Side-chain substitutions in a minibinder against an XRE family transcriptional regulator

The target is an XRE family transcriptional regulator, modelled with this sequence: MTMMHSPPHPGEVLKELYLEPLNLTITEAAKGLQIARKTLSMLVNCHAGVSAEMALKLAKAFNTTPESWLNMQQQYSLWESERAVDTSQIRTFSWPHNENEHRA

The starting minibinder has this sequence: PSEEERRRLLRERIKKLLRPLELLIWPGKNVYGIPDEELAPFVQTFNKYGGIIDAAEENGIELSTEYLEEIIRDLEEAIRELREMIAEVERQ

The two are predicted to dock like this:
Amino acid sequence: MTMMHSPPHPGEVLKELYLEPLNLTITEAAKGLQIARKTLSMLVNCHAGVSAEMALKLAKAFNTTPESWLNMQQQYSLWESERAVDTSQIRTFSWPHNENEHRA
Amino acid sequence: PSEEERRRLLRERIKKLLRPLELLIWPGKNVYGIPDEELAPFVQTFNKYGGIIDAAEENGIELSTEYLEEIIRDLEEAIRELREMIAEVERQ
């Protein structure tokens, strides 16, 4: 067993730290969260991310903050995208200098 | 259940406890800003027991029931303590 080097998906955090210890099924949790079962299943299986609306609901349900869920999602999304998005040809824009340089 | 089956169930329990501990440590540092010094005992516990279980499986080493139960108690306490630390940060 080795310590993880990357952000966990928020769905795994939800499953392992909240649903399983509380003995909540996806059906029960979705009902309590007032969302479709399919919506929660997609999150728990790491096929969807945490939106701001979901973050508010999770924070209320589990006595956390919406910010902690969104921070987790942001870190996961950046880690995932860095592996998939090629930025080598993206131009770095410069701030303008004085007006003479701007027009030249 | 046989003593061998009991030890098998205890090993499975340990594996199920290692993941929640890991999932508390990473956000503890990176979401909640808990200092490395305060997280170190939890990281050490995770690495120690994860390493022991992995090595025992790889080498066919049989750990005693008493030791497996000690590992479980230590992991459960670590999880409880880290949940408390995170909850305190969230209250701030």
């Amino acid at each position: 067993m080795t310590m993880m080097h990357s952000p966990p998906h928020p769905g795994e955090v939800l499953k392992e730290l909240y649903l399983e210890p509380l003995n909540l099924t996806i059906t029960e949790a979705a009902k309590g969260l007032q969302i479709a079962r399919k919506t929660l299943s997609m999150l728990v299986n790491c096929h969807a991310g945490v939106s701001a609306e979901m973050a508010l609901k999770l924070a209320k349900a589990f006595n956390t903050t919406p910010e902690s869920w969104l921070n987790m999602q942001q870190q996961y999304s950046l880690w995932e995208s860095e592996r998939a998005v090629d930025t080598s040809q993206i131009r770095t824009f410069s701030w303008p200098h004085n007006e003479n340089e701007h027009r030249a | 259940p046989s003593e061998e089956e009991r030890r098998r169930l205890l090993r499975e329990r340990i594996k199920k406890l290692l993941r929640p501990l890991e999932l508390l440590i990473w956000p503890g540092k990176n979401v909640y800003g808990i200092p490395d010094e305060e997280l170190a005992p939890f990281v050490q516990t995770f690495n120690k027991y994860g390493g022991i279980i992995d090595a025992a499986e790889e080498n066919g080493i049989e750990l005693s029931t008493e030791y497996l139960e000690e590992i479980i108690r230590d992991l459960e306490e670590a999880i409880r303590e880290l949940r408390e630390m995170i909850a305190e940060v969230e209250r701030q």

All structures and changes in binding described here come from prediction, not from experiment.

The first variant changes binder Lys15 to His, Val43 to Arg and Glu88 to Arg, and predicted affinity decreases. Of the original residues, only Val43 in helix 2 reaches the target, grazing its Met3. The variant cannot be placed reliably, so contacts do not explain the loss. The starting design remains the current lead.

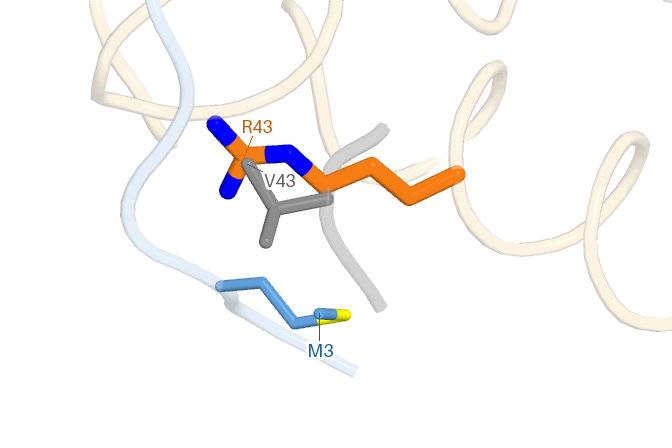
Val43 to Arg near target Met3, with the old side chain gray, the new one orange and the target blue. In every panel, a dashed line is a polar contact in that particular model; a bond that most other predictions lack is treated as absent in the text.

Substituting Arg19 to Ile, Trp26 to Ile and Val31 to Thr is expected to hurt. In helix 1 of the current lead, Arg19 forms a salt bridge with target Glu12, Trp26 lies against target Met4, Ser6, Pro7, Pro8 and Gln75, and Val31 meets target Ser68 and Asn71. The new binding geometry is uncertain, but losing either the charge or the broad ring could be costly.

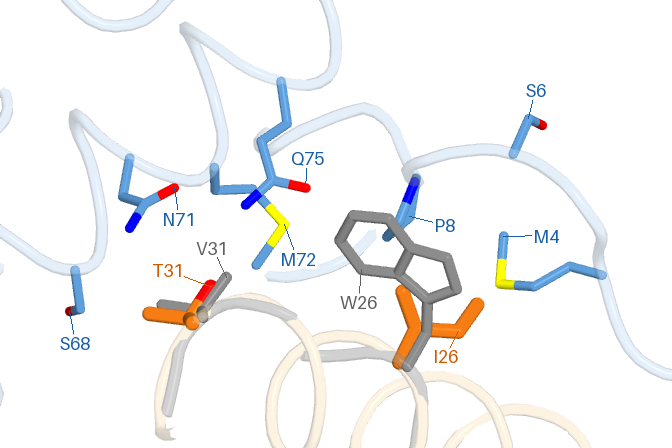
Trp26 to Ile and Val31 to Thr, overlaid on the earlier pose near target Met4, Pro8, Ser68 and Asn71.

With Pro20 to Val, Asn30 to Leu and Asp54 to Trp, predicted affinity decreases. Pro20 only brushes target Glu16 and Leu17, while the Asn30 backbone hydrogen-bonds to target Gln75. Asp54 hydrogen-bonds to the backbone of target Met1, a role tryptophan probably cannot fill, although no dependable structure confirms this.

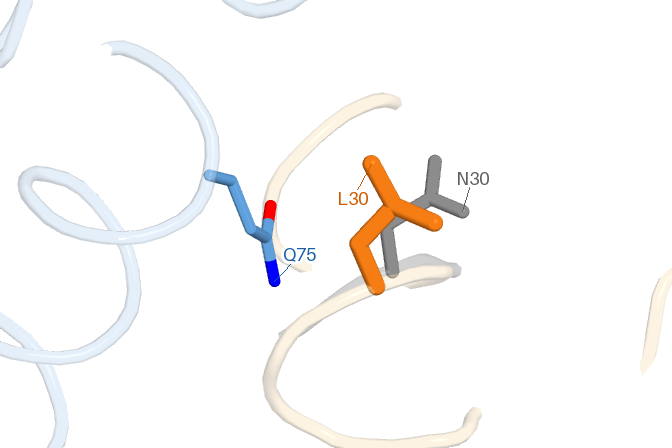
Asn30 to Leu beside target Gln75.

Predicted affinity decreases for Leu18 to Gln, Arg19 to His and Tyr32 to Arg. Originally, Leu18 rests against target Met1 and Tyr32 hydrogen-bonds to target Ser68. The new contacts are unresolved, but histidine, shorter and mostly neutral, seems unlikely to preserve the salt bridge from Arg19 to target Glu12.

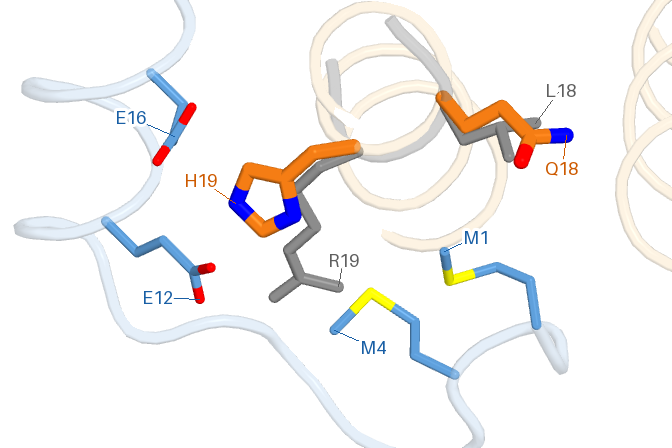
Arg19 to His and Leu18 to Gln, superimposed on the earlier pose near target Met1 and Glu12.

Combining Glu22 to His, Leu23 to Val and Phe46 to Ile is expected to hurt. Glu22 and Phe46 hold the target's methionine-rich N-terminus, and Leu23 sits among target Pro8, Glu12, Glu16 and Leu17. The smaller valine and isoleucine may cover these surfaces less fully, though their placement is uncertain.

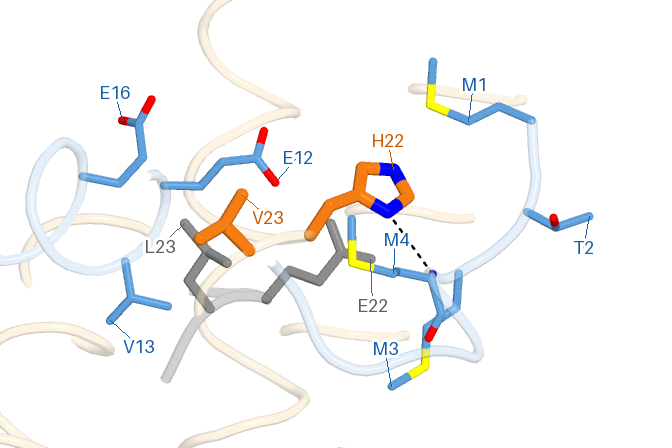
Leu23 to Val and Glu22 to His near target Met3, Met4, Glu12 and Glu16.

When Glu22 to Ala is paired with Asn47 to Tyr, predicted affinity decreases. Asn47 scarcely reaches target Met3, whereas Glu22 hydrogen-bonds to the backbone of target Met4. An alanine side chain cannot make that bond, which is a possible explanation in the absence of a reliable model.

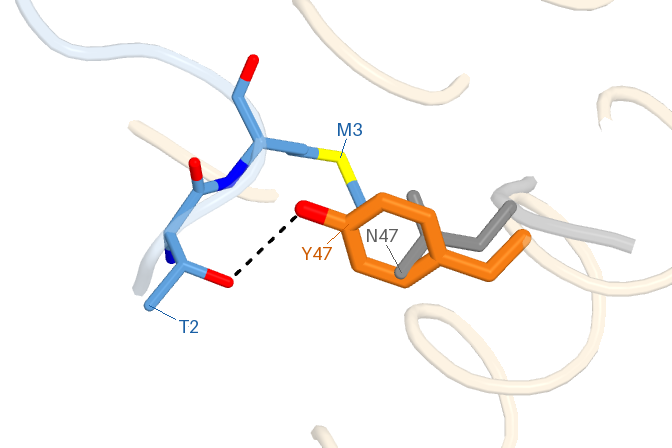
Asn47 to Tyr beside target Thr2 and Met3.

Leu18 to Arg together with Arg83 to Phe is expected to hurt. The first puts a charge where leucine touched target Met1, and the second removes the helix 3 side chain that hydrogen-bonds to the backbone of target Leu17. Either could matter, and no clear binding mode emerges. The starting design is still the current lead.

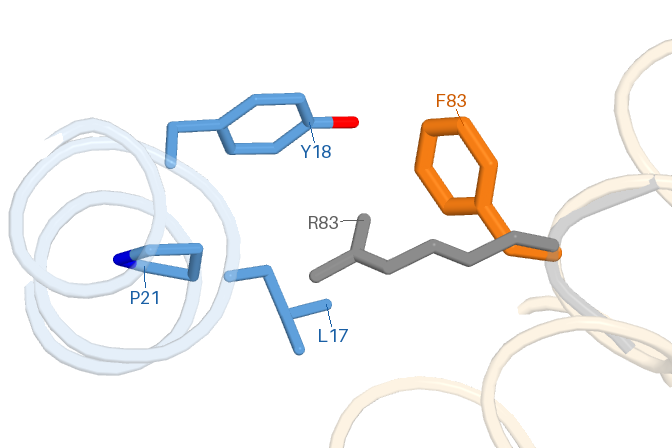
Arg83 to Phe, overlaid on the earlier pose near target Leu17, Tyr18 and Pro21.

With Pro20 to Arg, Glu22 to Asp and Val43 to Lys, predicted affinity increases greatly. Where proline made only glancing contact, Arg20 forms a salt bridge with target Glu20, hydrogen-bonds to the backbone of target Glu16 and lies along target Leu17 and Pro21. Asp22 keeps the contacts of the longer glutamate, and Lys43 settles against target Met3. Elsewhere, binder Lys15 reaches target Met1, Lys16 pairs with target Glu16, and Glu90 hydrogen-bonds to target Ser68. Positive charge facing this acidic target helix plausibly contributes, although no substitution is tested alone. All three are carried into the current lead.

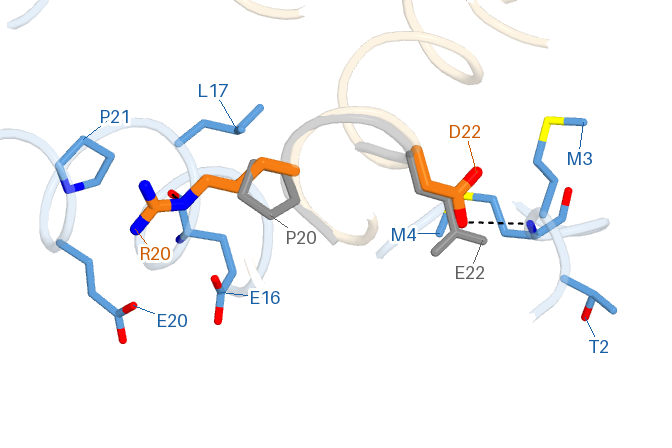
Glu22 to Asp and Pro20 to Arg with target Met3, Met4, Glu16 and Glu20.

Changing Arg19 to Asn, Arg20 to Lys and Lys43 to Trp is expected to hurt severely. Asparagine cannot form the salt bridge to target Glu12, lysine has less reach and hydrogen-bonding capacity than Arg20, and tryptophan adds bulk near target Met3. These remain possible causes, since the variant has no trustworthy placement.

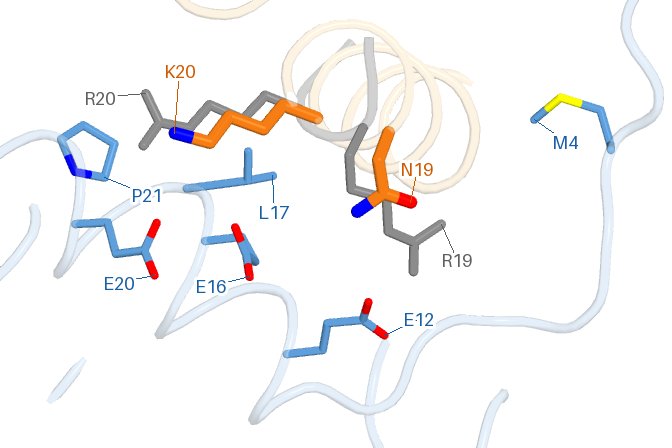
Arg20 to Lys and Arg19 to Asn near target Glu12, Glu16 and Glu20.

For Leu23 to Pro with Phe46 to Asn, predicted affinity decreases sharply. Proline may distort helix 1 where it meets target Pro8 and Leu17, and the small, polar asparagine is probably a poor replacement for a ring lying against target Met1, Thr2 and Met3. The complex is too uncertain to confirm either effect.

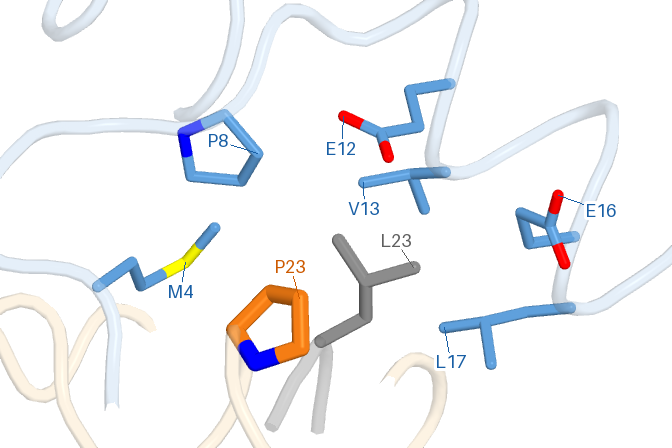
Leu23 to Pro, superimposed on the earlier pose among target Pro8, Glu12, Glu16 and Leu17.

Asp22 to Ile and Leu23 to Ile are jointly expected to hurt. Ile22 still touches target Met3 and Met4 but loses the backbone hydrogen bond. Ile23 contacts target Met4, Glu16 and Leu17 while giving up target Pro8 and Glu12, suggesting that side-chain shape matters as well as hydrophobicity. Binder Ile25 also loses target Met3, and binder Val31 loses target Met72. The current lead is unchanged.

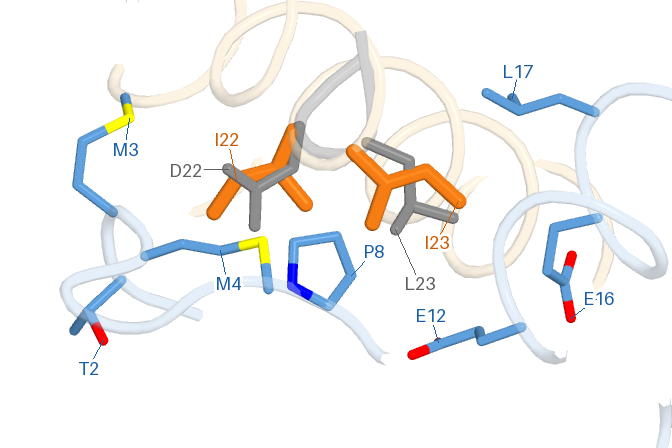
Leu23 to Ile and Asp22 to Ile with target Met3, Met4, Pro8 and Glu12.

Predicted affinity increases with Gly50 to Ala and Glu88 to Ala. The added methyl of Ala50 rests against target Met1, which glycine hardly reached, while position 88 makes no stable contact before or after. Binder Leu23 gains packing with target Met4, as does binder Arg83 with target Leu17. Alanine may both fill a small gap and steady helix 2. Both substitutions join the current lead.

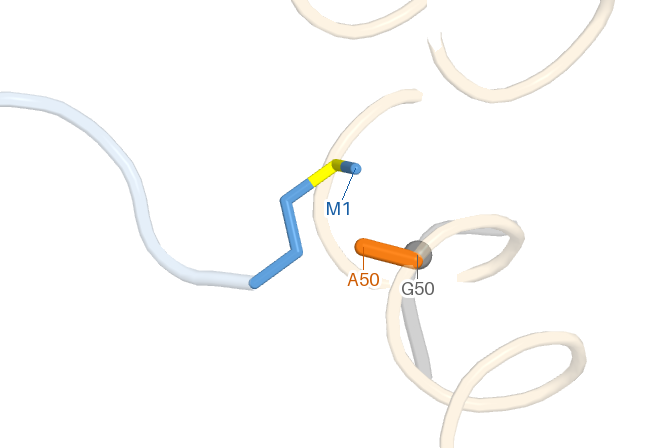
Gly50 to Ala beside target Met1.

A variant carrying Phe46 to Trp, Arg83 to Phe and Glu90 to Ile shows a decrease in predicted affinity. Trp46 touches the same target residues as phenylalanine. Phe83 trades packing and a backbone hydrogen bond at target Leu17 for contact with target Tyr18. Ile90 stays against target Thr64 and Thr65 but loses hydrogen bonds to the Thr65 backbone and Ser68. The lost polar contacts may outweigh the new packing, which includes binder Ile53 against target Met1. The variant is set aside.

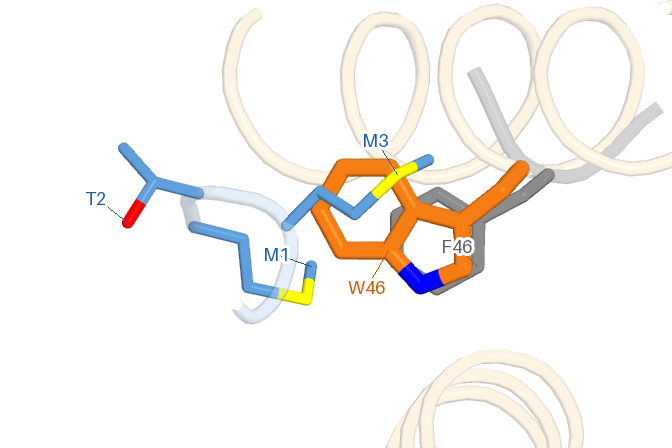
Phe46 to Trp beside target Met1, Thr2 and Met3.

Pro27 to Ile, Asn47 to Tyr and Glu58 to Ala are together expected to help greatly. Proline had no stable target contact, whereas Ile27 reaches the hydrophobic target residues Val13 and Met72 and restores a backbone NH to helix 1. Tyr47 lies against target Met3, and position 58 stays out of contact. Some packing is lost, between Trp26 and target Ser6, Tyr32 and target Ser68, and Arg83 and target Leu17. Ile27 is a plausible contributor, but its effect is not isolated. Tyr47 appeared earlier in an unfavorable pairing with Ala22, so that loss may have come from the alanine. This variant becomes the current lead.

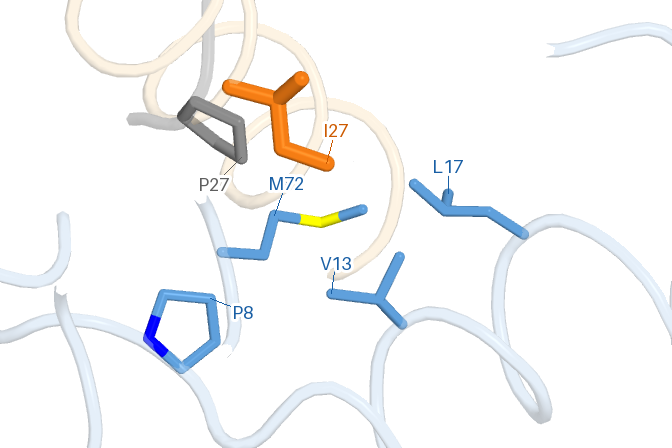
Pro27 to Ile among target Pro8, Val13, Leu17 and Met72.

With Arg19 to Asn, Asp54 to Arg and Arg83 to Ile, predicted affinity decreases steeply. Asn19 only skims target Glu12 and Glu16, losing the salt bridge and contact with target Met4. Arg54 touches target Met1 without the backbone hydrogen bond, and Ile83 no longer holds target Leu17. Each substitution removes a polar interaction, so the cost may be shared, and none is kept.

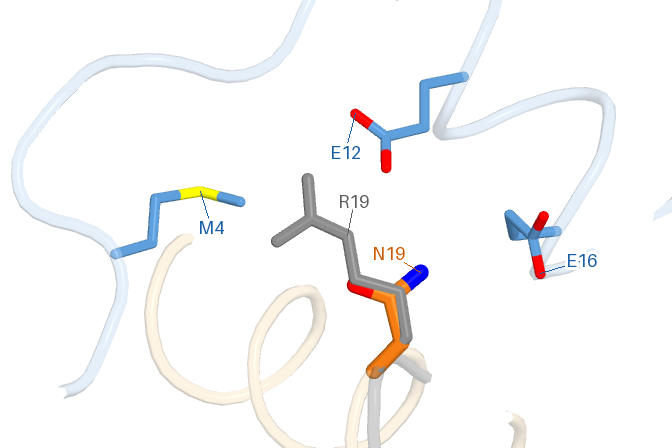
Arg19 to Asn near target Met4, Glu12 and Glu16.

Trp26 to Asn combined with Val31 to Tyr is expected to hurt badly. Asn26 retains target Met4 but loses target Pro7, Pro8 and Gln75, probably because it lacks a broad aromatic face to set against the proline rings. Tyr31 contacts target Met72 and Gln75 instead of Ser68 and Asn71, and binder Ala50 loses target Met1. The current lead stands.

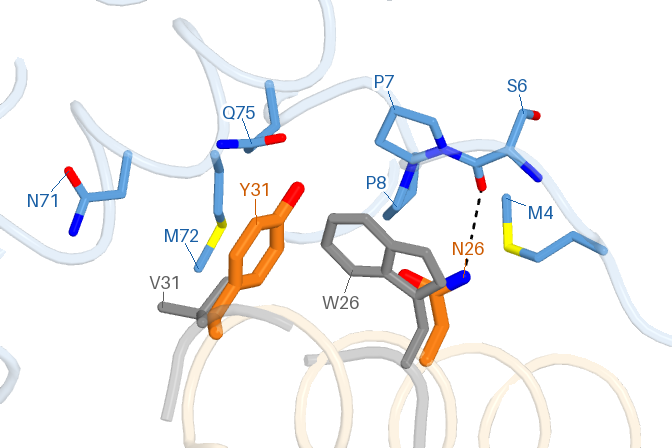
Trp26 to Asn and Val31 to Tyr with target Met4, Pro7, Pro8, Met72 and Gln75.

The best design overall carries Pro20 to Arg, Glu22 to Asp, Pro27 to Ile, Val43 to Lys, Asn47 to Tyr, Gly50 to Ala, Glu58 to Ala and Glu88 to Ala. Its interface is modelled with confidence, and its predicted affinity is far above that of the starting design. Its sequence is: PSEEERRRLLRERIKKLLRRLDLLIWIGKNVYGIPDEELAPFKQTFYKYAGIIDAAEANGIELSTEYLEEIIRDLEEAIRELREMIAAVERQ

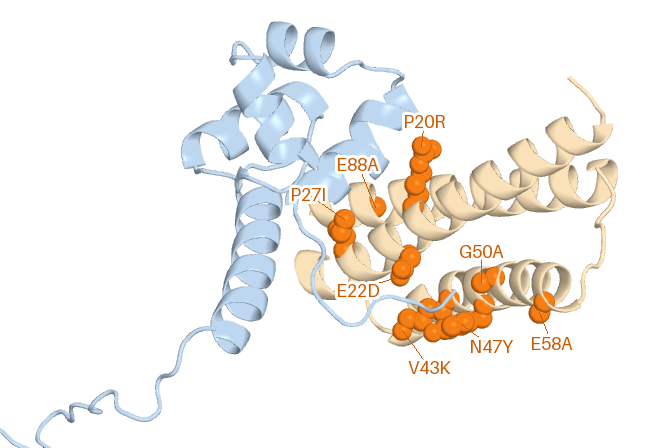
The final complex, with the target pale blue, the binder pale orange and side chains that differ from the start as orange spheres.

For this target, the predictions favor an interface carried mainly by binder helix 1, although each preference is inferred from combined substitutions. Arginines at 19 and 20, supported by Lys16, complement target Glu12, Glu16 and Glu20. Leucine at 23, tryptophan at 26 and isoleucine at 27 cover the nonpolar surface formed by target Met4, Pro7, Pro8, Val13, Leu17 and Met72. In helix 2, the favored partners for the target's N-terminal methionines are aromatic rings at 46 and 47, the long chain of Lys43 and a small alanine at 50. Carboxylates at binder positions 22, 54 and 90 and arginine at 83 supply hydrogen bonds to the target backbone. The predictions disfavor replacing these polar anchors with hydrophobic residues, removing the charge at 19, shrinking the rings at 26 or 46, and putting proline or a beta-branched residue at 23.